A binder for this site on a helix-turn-helix transcriptional regulator from Actinomadura faces a mixed chemical problem. Nonpolar side chains lie among arginines and loops with exposed backbone, so it must cover greasy surface without stranding polar groups away from water.

The target sequence is: MVVEPSAARRRLVMEGAVSGRGRLMAHGRVRLDAGKLRRLRLRRGLTVDGLAALTGGRVPARQLWEYEAGRRRCDPARYAQLCRALGVAPPELSEVGIAEAALSDLRHWAGLTADQAAGLLGVSSWSLLRAEREGRLPQGVGRGAFVVAAARAYMCSTRLVEVALRRAESRTTTRN

The starting design, a 63-residue minibinder, is: MSFTLEEADAILEEILGEPTGFARWFFLQFQAFSEESGLSPEETESEFKAMFEEFERRVRAAD

Predicted structure:
């Protein structure tokens, strides 16, 4: 018996190449732009040691080298410390602009882990991460109330939250 | 009724010392939220101060 290799192979390649789980997991990480970080530091006339000192040592020089090399994951608190030390708005160090910000980006720009944000919003971390990936809210959570609560917690406009949520919904519905 | 840039910088100087692009981002974004929510200027300043101080505390306490 001969299986049609092209159809099965095409299906496997599509799942591997555009795996929603893989891309959504990477999407949930702080999207620090290594090149923007380096360029902004240099524009400020700072060495890596100088920038580390401006963070009060909260982002050590070794970690800064790794961030600029693109070889270290940045957490929300470290991201906030870099923006604070450089005196820049969070989008200025991000791989994404304001118009493309995902809900997870807005949370990261506010310096919040999923656990911290979930606590502020009164939902589980799992439910928040699902909303970020899929745009689907927990049963019993009103969309309008969620948008307002998230905007308040993330210190951003409801417009940014709503756009980010719709974008997540759109990606999920087009997959199925 | 929005704050002028001078008013925003004065508020941020009082709360944080020197205004920066970092602090201005959060203040201006929160101002948009406050206008949507019908907060007075005094309520906006007070709420922002409380939220930003908690944000700063959380960021400083991180590992």
């Amino acid at each position: 018996m001969v299986v049609e290799p092209s159809a099965a192979r095409r299906r496997l390649v599509m799942e591997g190449a555009v795996s929603g789980r893989g891309r959504l997991m990477a999407h949930g990480r702080v999207r620090l732009d290594a090149g923007k970080l380096r360029r902004l530091r240099l524009r400020r006339g700072l060495t890596v040691d100088g920038l580390a000192a401006l963070t009060g040592g909260r982002v050590p020089a070794r970690q800064l080298w790794e961030y600029e090399a693109g070889r270290r994951r940045c957490d929300p608190a470290r991201y906030a410390q870099l923006c604070r030390a450089l005196g820049v708005a969070p989008p200025e160090l991000s791989e994404v602009g304001i118009a493309e910000a995902a809900l997870s980006d807005l949370r990261h720009w506010a310096g919040l882990t999923a656990d911290q944000a979930a606590g502020l919003l009164g939902v589980s971390s799992w439910s928040l991460l699902r909303a970020e990936r899929e745009g689907r809210l927990p049963q019993g959570v009103g969309r309008g109330a969620f948008v307002v609560a998230a905007a308040r917690a993330y210190m951003c406009s409801t417009r940014l939250v709503e756009v980010a949520l719709r974008r997540a919904e759109s990606r999920t519905t087009t997959r199925n | 009724m929005s704050f002028t840039l001078e008013e925003a910088d004065a508020i941020l100087e009082e709360i944080l010392g020197e205004p920066t692009g970092f602090a201005r981002w959060f203040f201006l974004q929160f101002q948009a939220f406050s206008e949507e929510s019908g907060l007075s200027p005094e309520e906006t300043e007070s709420e922002f101060k409380a939220m930003f101080e908690e944000f700063e505390r959380r960021v400083r306490a991180a590992d």

All structures and outcomes here are computed predictions; none is an experimental measurement.

The binder faces the target mainly with helices 2 and 3. Each trial edits the best design so far, called the parent, and is compared with it. Edits carry forward only when they improve on the parent. Residues are the binder's unless introduced as the target's.

## Trial 1

Q: In helix 2, F22 and W25 flank target P90, and F33 covers target V148. In helix 3, R58 meets target L112. What does F22Q/W25R/F33W/R58I do?

A: It scores far below the parent, and no reliable binding mode emerges. Putting polar groups on nonpolar surface is a plausible cause, though no single edit can be blamed.

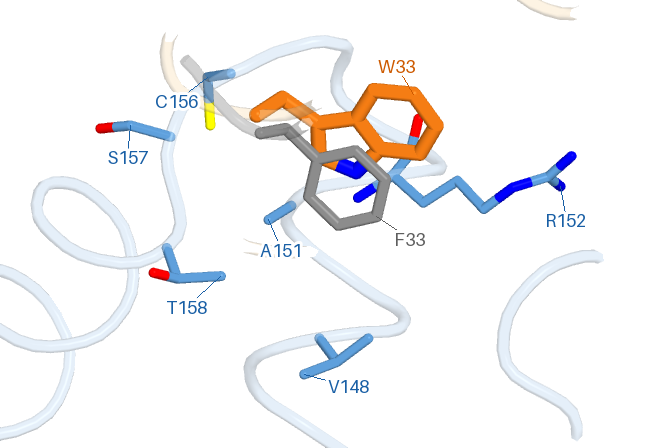
F33W is overlaid on the parent's pose near target V148, R152 and T158, with the old side chain gray, the new one orange and target residues blue. Here and below, any dashes link polar atoms that lie close in one sampled model; the description keeps to bonds found in a majority of the models.

## Trial 2

Q: In helix 3, E56 forms a salt bridge with target R84, and A62 grazes target A77 and R78. How does E56N/A62Y fare?

A: It underperforms in silico. N56 hydrogen-bonds to target R84, and Y62 to target D75. Lost charge pairing or the added bulk of tyrosine may outweigh these bonds.

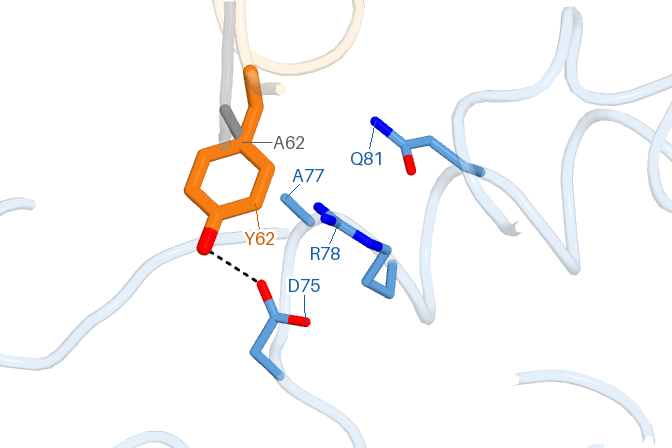
A62Y is shown with target D75, A77 and R78.

## Trial 3

Q: F55, in helix 3, rests against target A110 and M155, next to E56's bridge to target R84. What follows from F55L/E56A?

A: The pair is predicted to be neutral. L55 keeps target M155 and A56 loses contact, while the backbones of F22 and target V88 form a hydrogen bond. Neither the ring nor the bridge appears essential.

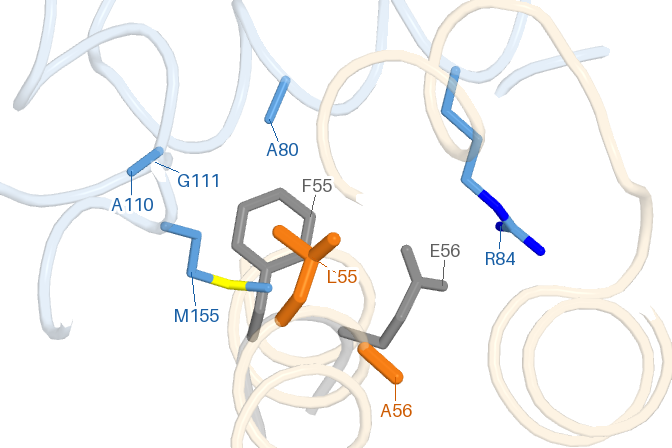
F55L/E56A appears beside target R84, A110 and M155.

## Trial 4

Q: In helix 2, F26 lies against target P90, W109, A110 and M155, and Q29 against target C156. In helix 3, F55 meets target A110, and R60 meets target R58. What about F26I/Q29M/F55I/R60Y?

A: The prediction is strongly deleterious, leaving the binder's placement uncertain. Isoleucine branches close to the backbone and may fill the space of these rings poorly.

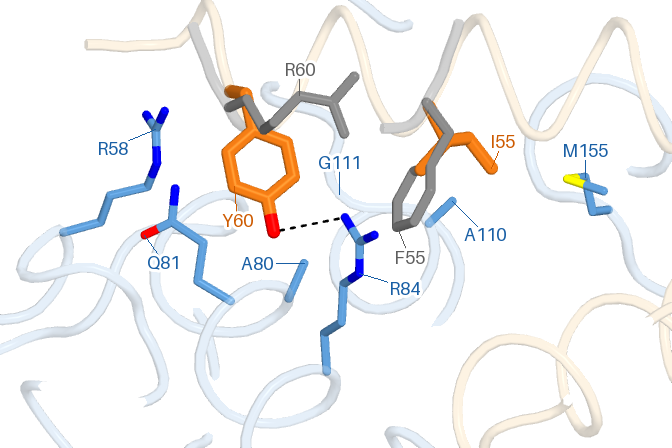
R60Y and F55I are drawn with target R58, R84, A110 and M155.

## Trial 5

Q: F26 sits in the patch around target W109, while F52 in helix 3 only brushes target M155. Does F26L/F52M help?

A: It underperforms by a wide margin in silico. L26 makes no lasting contact, whereas M52 still brushes target M155. Leucine's shorter reach at position 26 is the likelier cause.

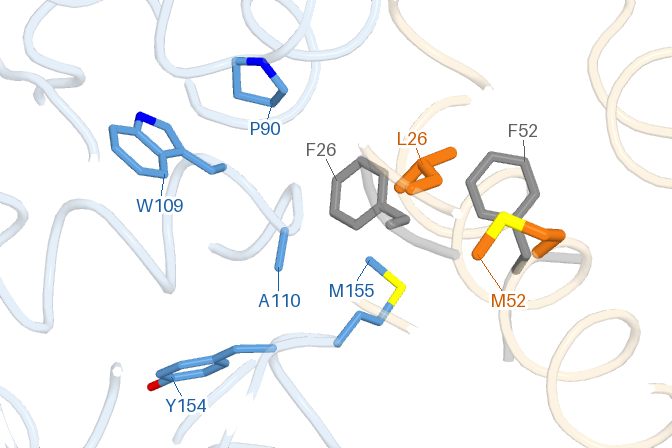
F26L/F52M is shown near target P90, W109 and M155.

## Trial 6

Q: W25 spreads across target A89, P90, P91, I98, W109 and L160, and F55 touches target A110 and M155. How does W25L/F55I compare?

A: It scores far below the parent, with no dependable model of the complex. Leucine probably cannot replace the broad face that tryptophan offers the prolines, although I55 may contribute.

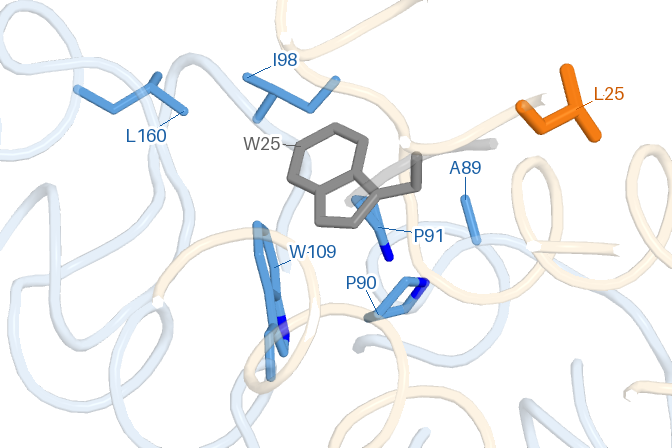
W25L is overlaid on the parent's pose beside target P90, P91 and W109.

## Trial 7

Q: S37 in helix 2 has no stable target contact, and M51 in helix 3 leans on target R152 and M155. What does S37Q/M51L do?

A: It outperforms the parent in silico, and both edits carry forward. Q37 reaches target V148, L51 keeps methionine's partners, and F52 settles against target M155. Glutamine's extra length and leucine's lower flexibility could both help.

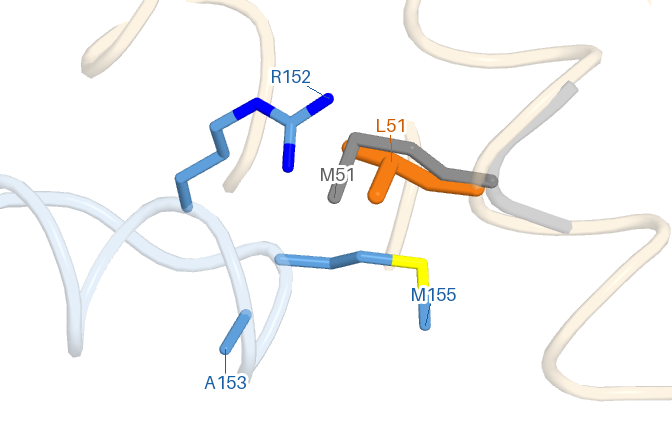
M51L appears with target R152, A153 and M155.

## Trial 8

Q: F33 covers target V148, A151, R152 and T158, while terminal D63 pairs with target R58. What comes of F33E/D63A?

A: A large drop is predicted. E33 hydrogen-bonds to target T158 but leaves the rest of the patch, and E36 loses its own bonds to that threonine. A63 gives up the salt bridge. A carboxylate is probably poor cover for this largely nonpolar surface.

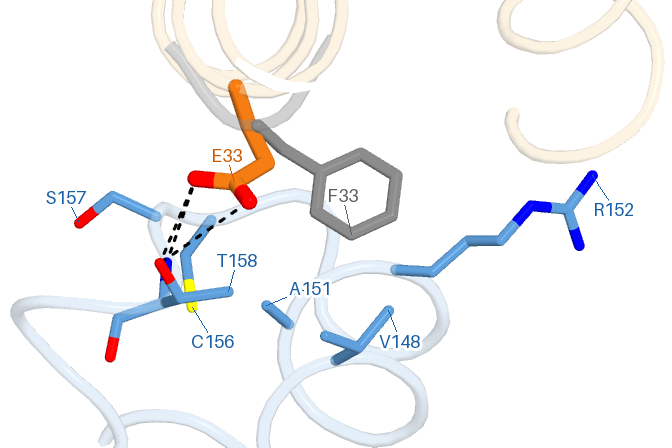
F33E is drawn among target V148, A151, R152 and T158.

## Trial 9

Q: E36 in helix 2 hydrogen-bonds to target T158. In helix 3, E47 and E56 pair with target R152 and R84, and F55 touches target A110. How does E36T/E47Q/F55V/E56I fare?

A: It scores far below the parent and cannot be placed reliably. Removing acids from an arginine-rich site may hurt, as may adding β-branched residues, which tend to destabilize helices.

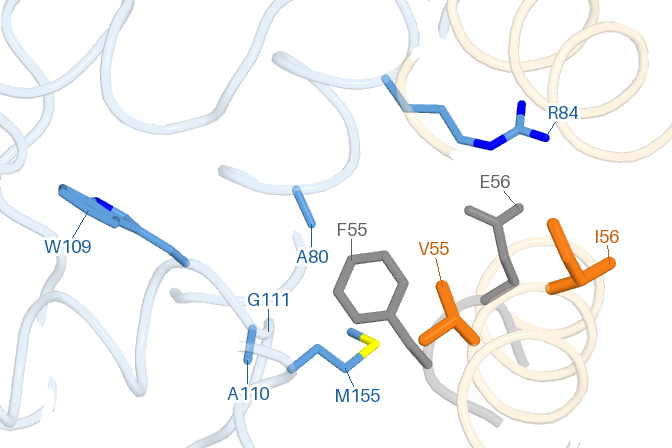
F55V and E56I are overlaid on the parent's pose near target R84, A110 and M155.

## Trial 10

Q: In helix 2, F26 contacts target P90, W109, A110 and M155, and A32 skims target S157. What is the effect of F26M/A32Y?

A: The variant scores about level with the parent. M26 retains only target M155, Y32 lies against target S157, and F48 joins in at target M155. Flexible methionine may be a passable substitute, or the added contacts may mask its cost.

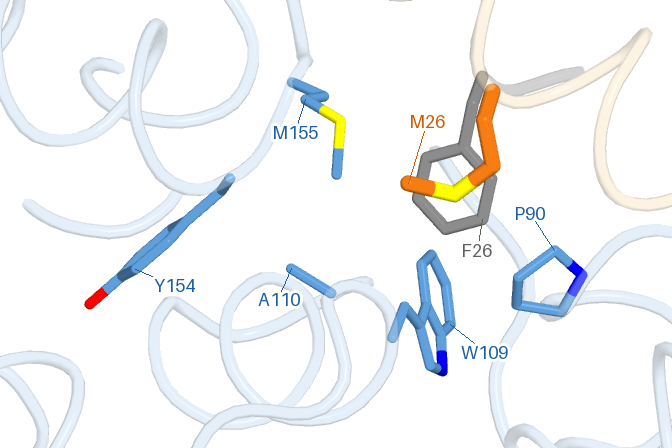
F26M is shown with target P90, W109 and M155.

## Trial 11

Q: Loop residue T20 grazes target G87, W25 and F26 share target P90 and W109, and E47 pairs with target R152. What does T20I/W25M/F26Q/E47N do?

A: It is predicted to be highly deleterious. M25 keeps the prolines but loses target W109, Q26 trades its packing for a hydrogen bond to that residue's backbone, and N47 drops the salt bridge. Reduced aromatic cover probably contributes.

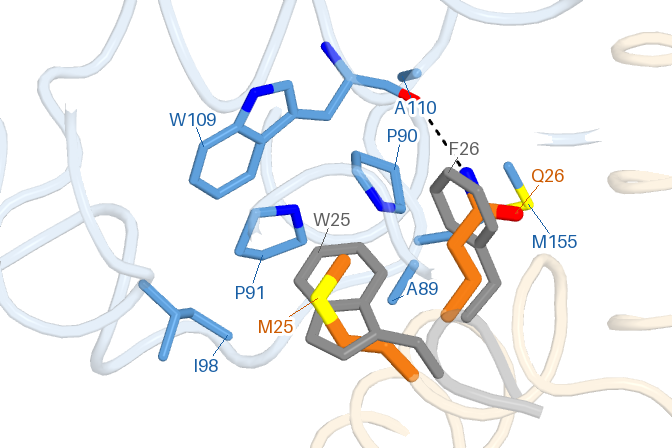
W25M and F26Q appear beside target P90, P91 and W109.

## Trial 12

Q: F52 and F55 press against target M155, which F30 in helix 2 touches lightly. A62 skims target A77 and R78. What about F30E/F52S/F55Y/A62V?

A: It underperforms severely in silico. Y55 keeps the old contacts and V62 fits closer, but E30 and S52 disengage, and F26 loses target W109 and A110. The rings at 30 and 52 may support the binder's core and so position F26.

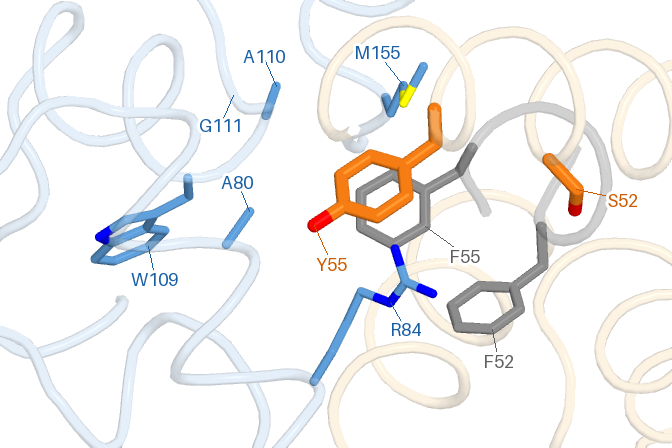
F55Y and F52S are drawn with target A80, A110 and M155.

## Trial 13

Q: L16 in helix 1 brushes target R84, and Q29 in helix 2 meets target C156. Does L16F/Q29W change anything?

A: The predicted effect is neutral. F16 has no lasting contact, while W29 adds target I98, S157 and L160. The contacts do not clearly explain why this broader cover brings no gain.

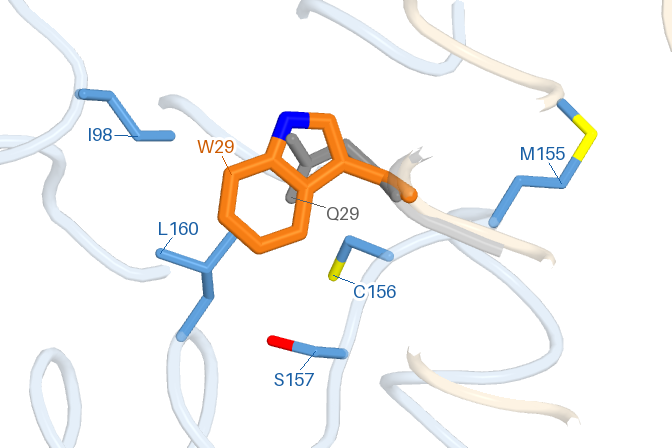
Q29W is shown among target I98, C156, S157 and L160.

## Trial 14

Q: In helix 3, L51 rests on target R152 and M155, and E56 bridges to target R84. How does L51M/E56A compare?

A: It scores below the parent. M51 has the same partners as leucine, A56 loses the bridge, and F26 slips off target A110. Since E56A is tolerated alongside F55L in trial 3, the return to methionine may matter, though the backgrounds differ.

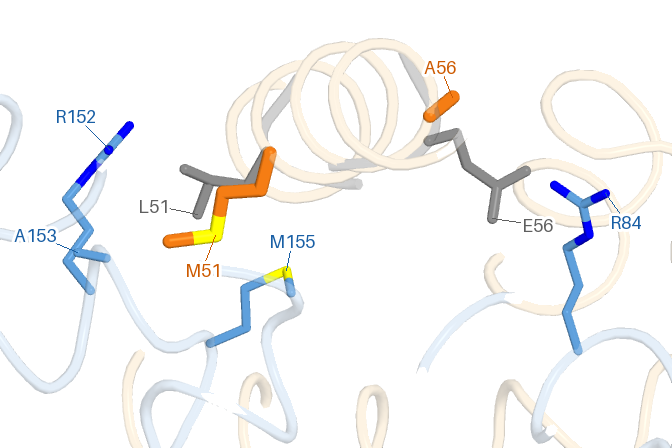
L51M/E56A appears with target R84, R152 and M155.

## Trial 15

Q: In helix 2, F30 grazes target M155, and F33 covers the patch around target V148. What follows from F30Y/F33W?

A: It roughly matches the parent in silico. W33 keeps most of the patch and hydrogen-bonds to the backbone of target V148, while Q37 loses that valine. A larger ring seems acceptable, suggesting that the other edits drive the loss in trial 1.

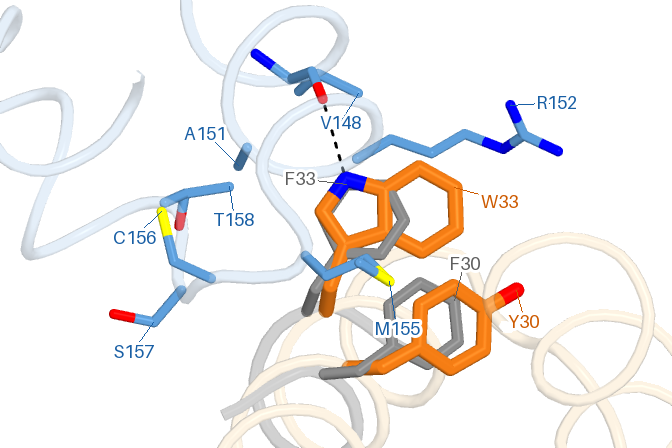
F30Y/F33W is drawn near target V148, R152 and M155.

## Trial 16

Q: F22 lies on target C83, R84 and P90, and F55 on target A80, A110 and M155. At the binder's end, A62 skims target A77 and D63 pairs with target R58. What does F22L/F55I/A62G/D63E do?

A: The set is predicted to be deleterious. L22 and E63 make only glancing contacts, I55 loses target A80, and G62 disengages. Smaller side chains probably loosen the fit, and glycine may fray the helix.

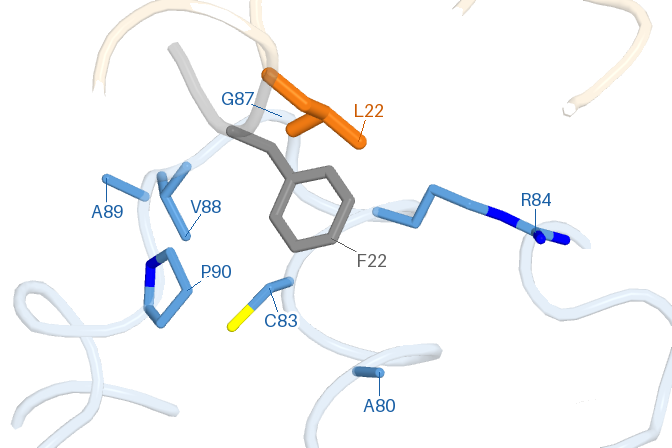
F22L is shown beside target C83, R84, V88 and P90.

## Trial 17

Q: In helix 2, G21 shares a backbone hydrogen bond with target G87, and F33 and Q37 meet target V148. E56 pairs with target R84. How does G21T/F33A/Q37R/E56L fare?

A: It underperforms in silico. T21 loses the bond, A33 touches only target S157, and L56 meets target R84 without charge pairing. R37 lies against target V148 and R152, perhaps partly replacing the ring at the price of repulsion between arginines.

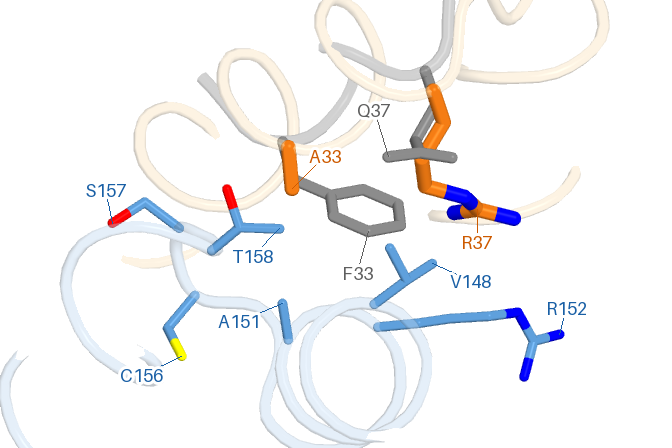
F33A and Q37R appear with target V148, R152 and S157.

## Trial 18

Q: G21, at the start of helix 2, bonds to the backbone of target G87. V59 in helix 3 contacts target A80 and Q81. What comes of G21P/V59I?

A: The variant scores above the parent and replaces it. P21 rests against target G87 without the hydrogen bond, and I59 meets target A77 and A80. Proline may steady the helix's first turn, and isoleucine may better cover the small alanines; their effects are not separated.

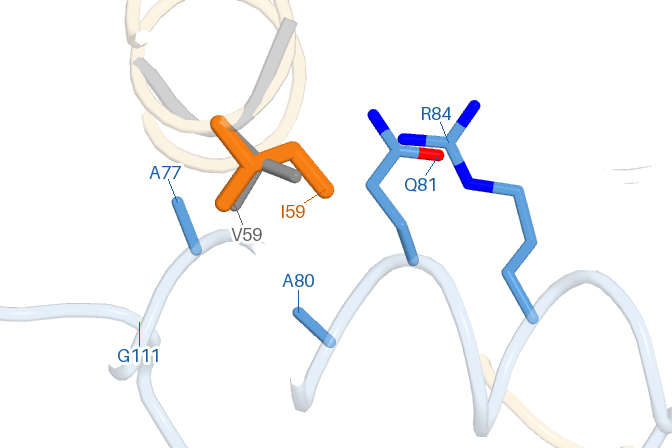
V59I is drawn with target A77, A80 and Q81.

## Trial 19

Q: A8 in helix 1 has no stable target contact, A32 skims target S157, F55 lies on target A80, A110 and M155, and D63 now only brushes target R78. What about A8I/A32V/F55Q/D63A?

A: The combination is predicted to be beneficial and is kept. Q55 stays against target A110 and M155 and hydrogen-bonds to the alanine's backbone, as R58 gives up its own bond there. V32 meets target S157, A63 meets target R58, and I8 remains out of contact. Glutamine may suit a spot where backbone borders nonpolar surface, but no edit earns sole credit.

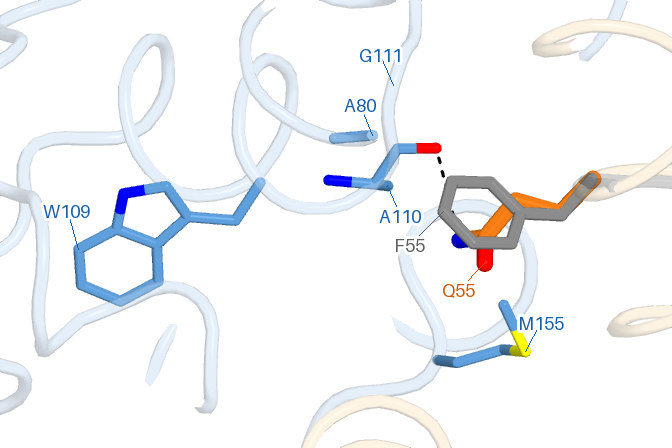
F55Q is shown near target A80, A110 and M155.

## What this target wants

The best design carries A8I/G21P/A32V/S37Q/M51L/F55Q/V59I/D63A. It scores far above the start in silico, with a confidently predicted interface.

Its sequence is: MSFTLEEIDAILEEILGEPTPFARWFFLQFQVFSEEQGLSPEETESEFKALFEEQERRIRAAA

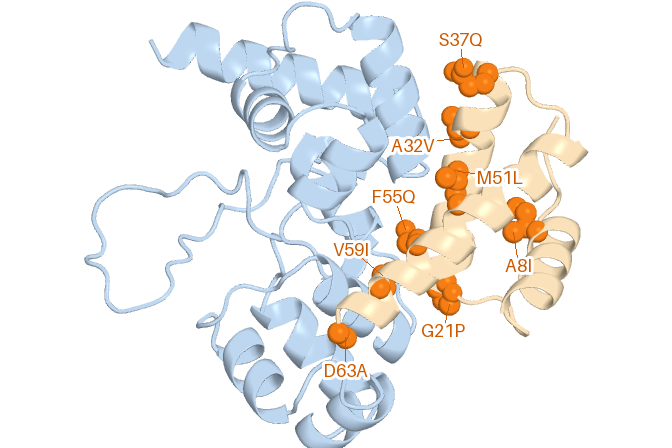
The final complex shows the target in pale blue and the binder in pale orange, with side chains changed from the start as orange spheres.

The predictions favor an aromatic face on helix 2: F22 against target C83 and P90, W25 and F26 around target P90 and W109, and F33 over target V148 and A151. Tryptophan at 33 and methionine at 26 appear tolerable. Target M155 is surrounded by nonpolar side chains, including F30, F48, L51 and F52.

Around this center, the favored design places E36 at target T158, Q55 at the backbone of target A110, and E47 and E56 at target R152 and R84, although the E56 bridge seems dispensable. Proline at 21, valine at 32, glutamine at 37 and isoleucine at 59 complete the edges. Every edit comes with others, so these individual preferences remain inferences.

The predictions disfavor leucine at 22, 25 or 26, small or polar replacements for the helix 2 rings and F52, and the removal of several acids at once. Isoleucine and valine at 55 also deserve caution, since they appear only in variants that score below their parents.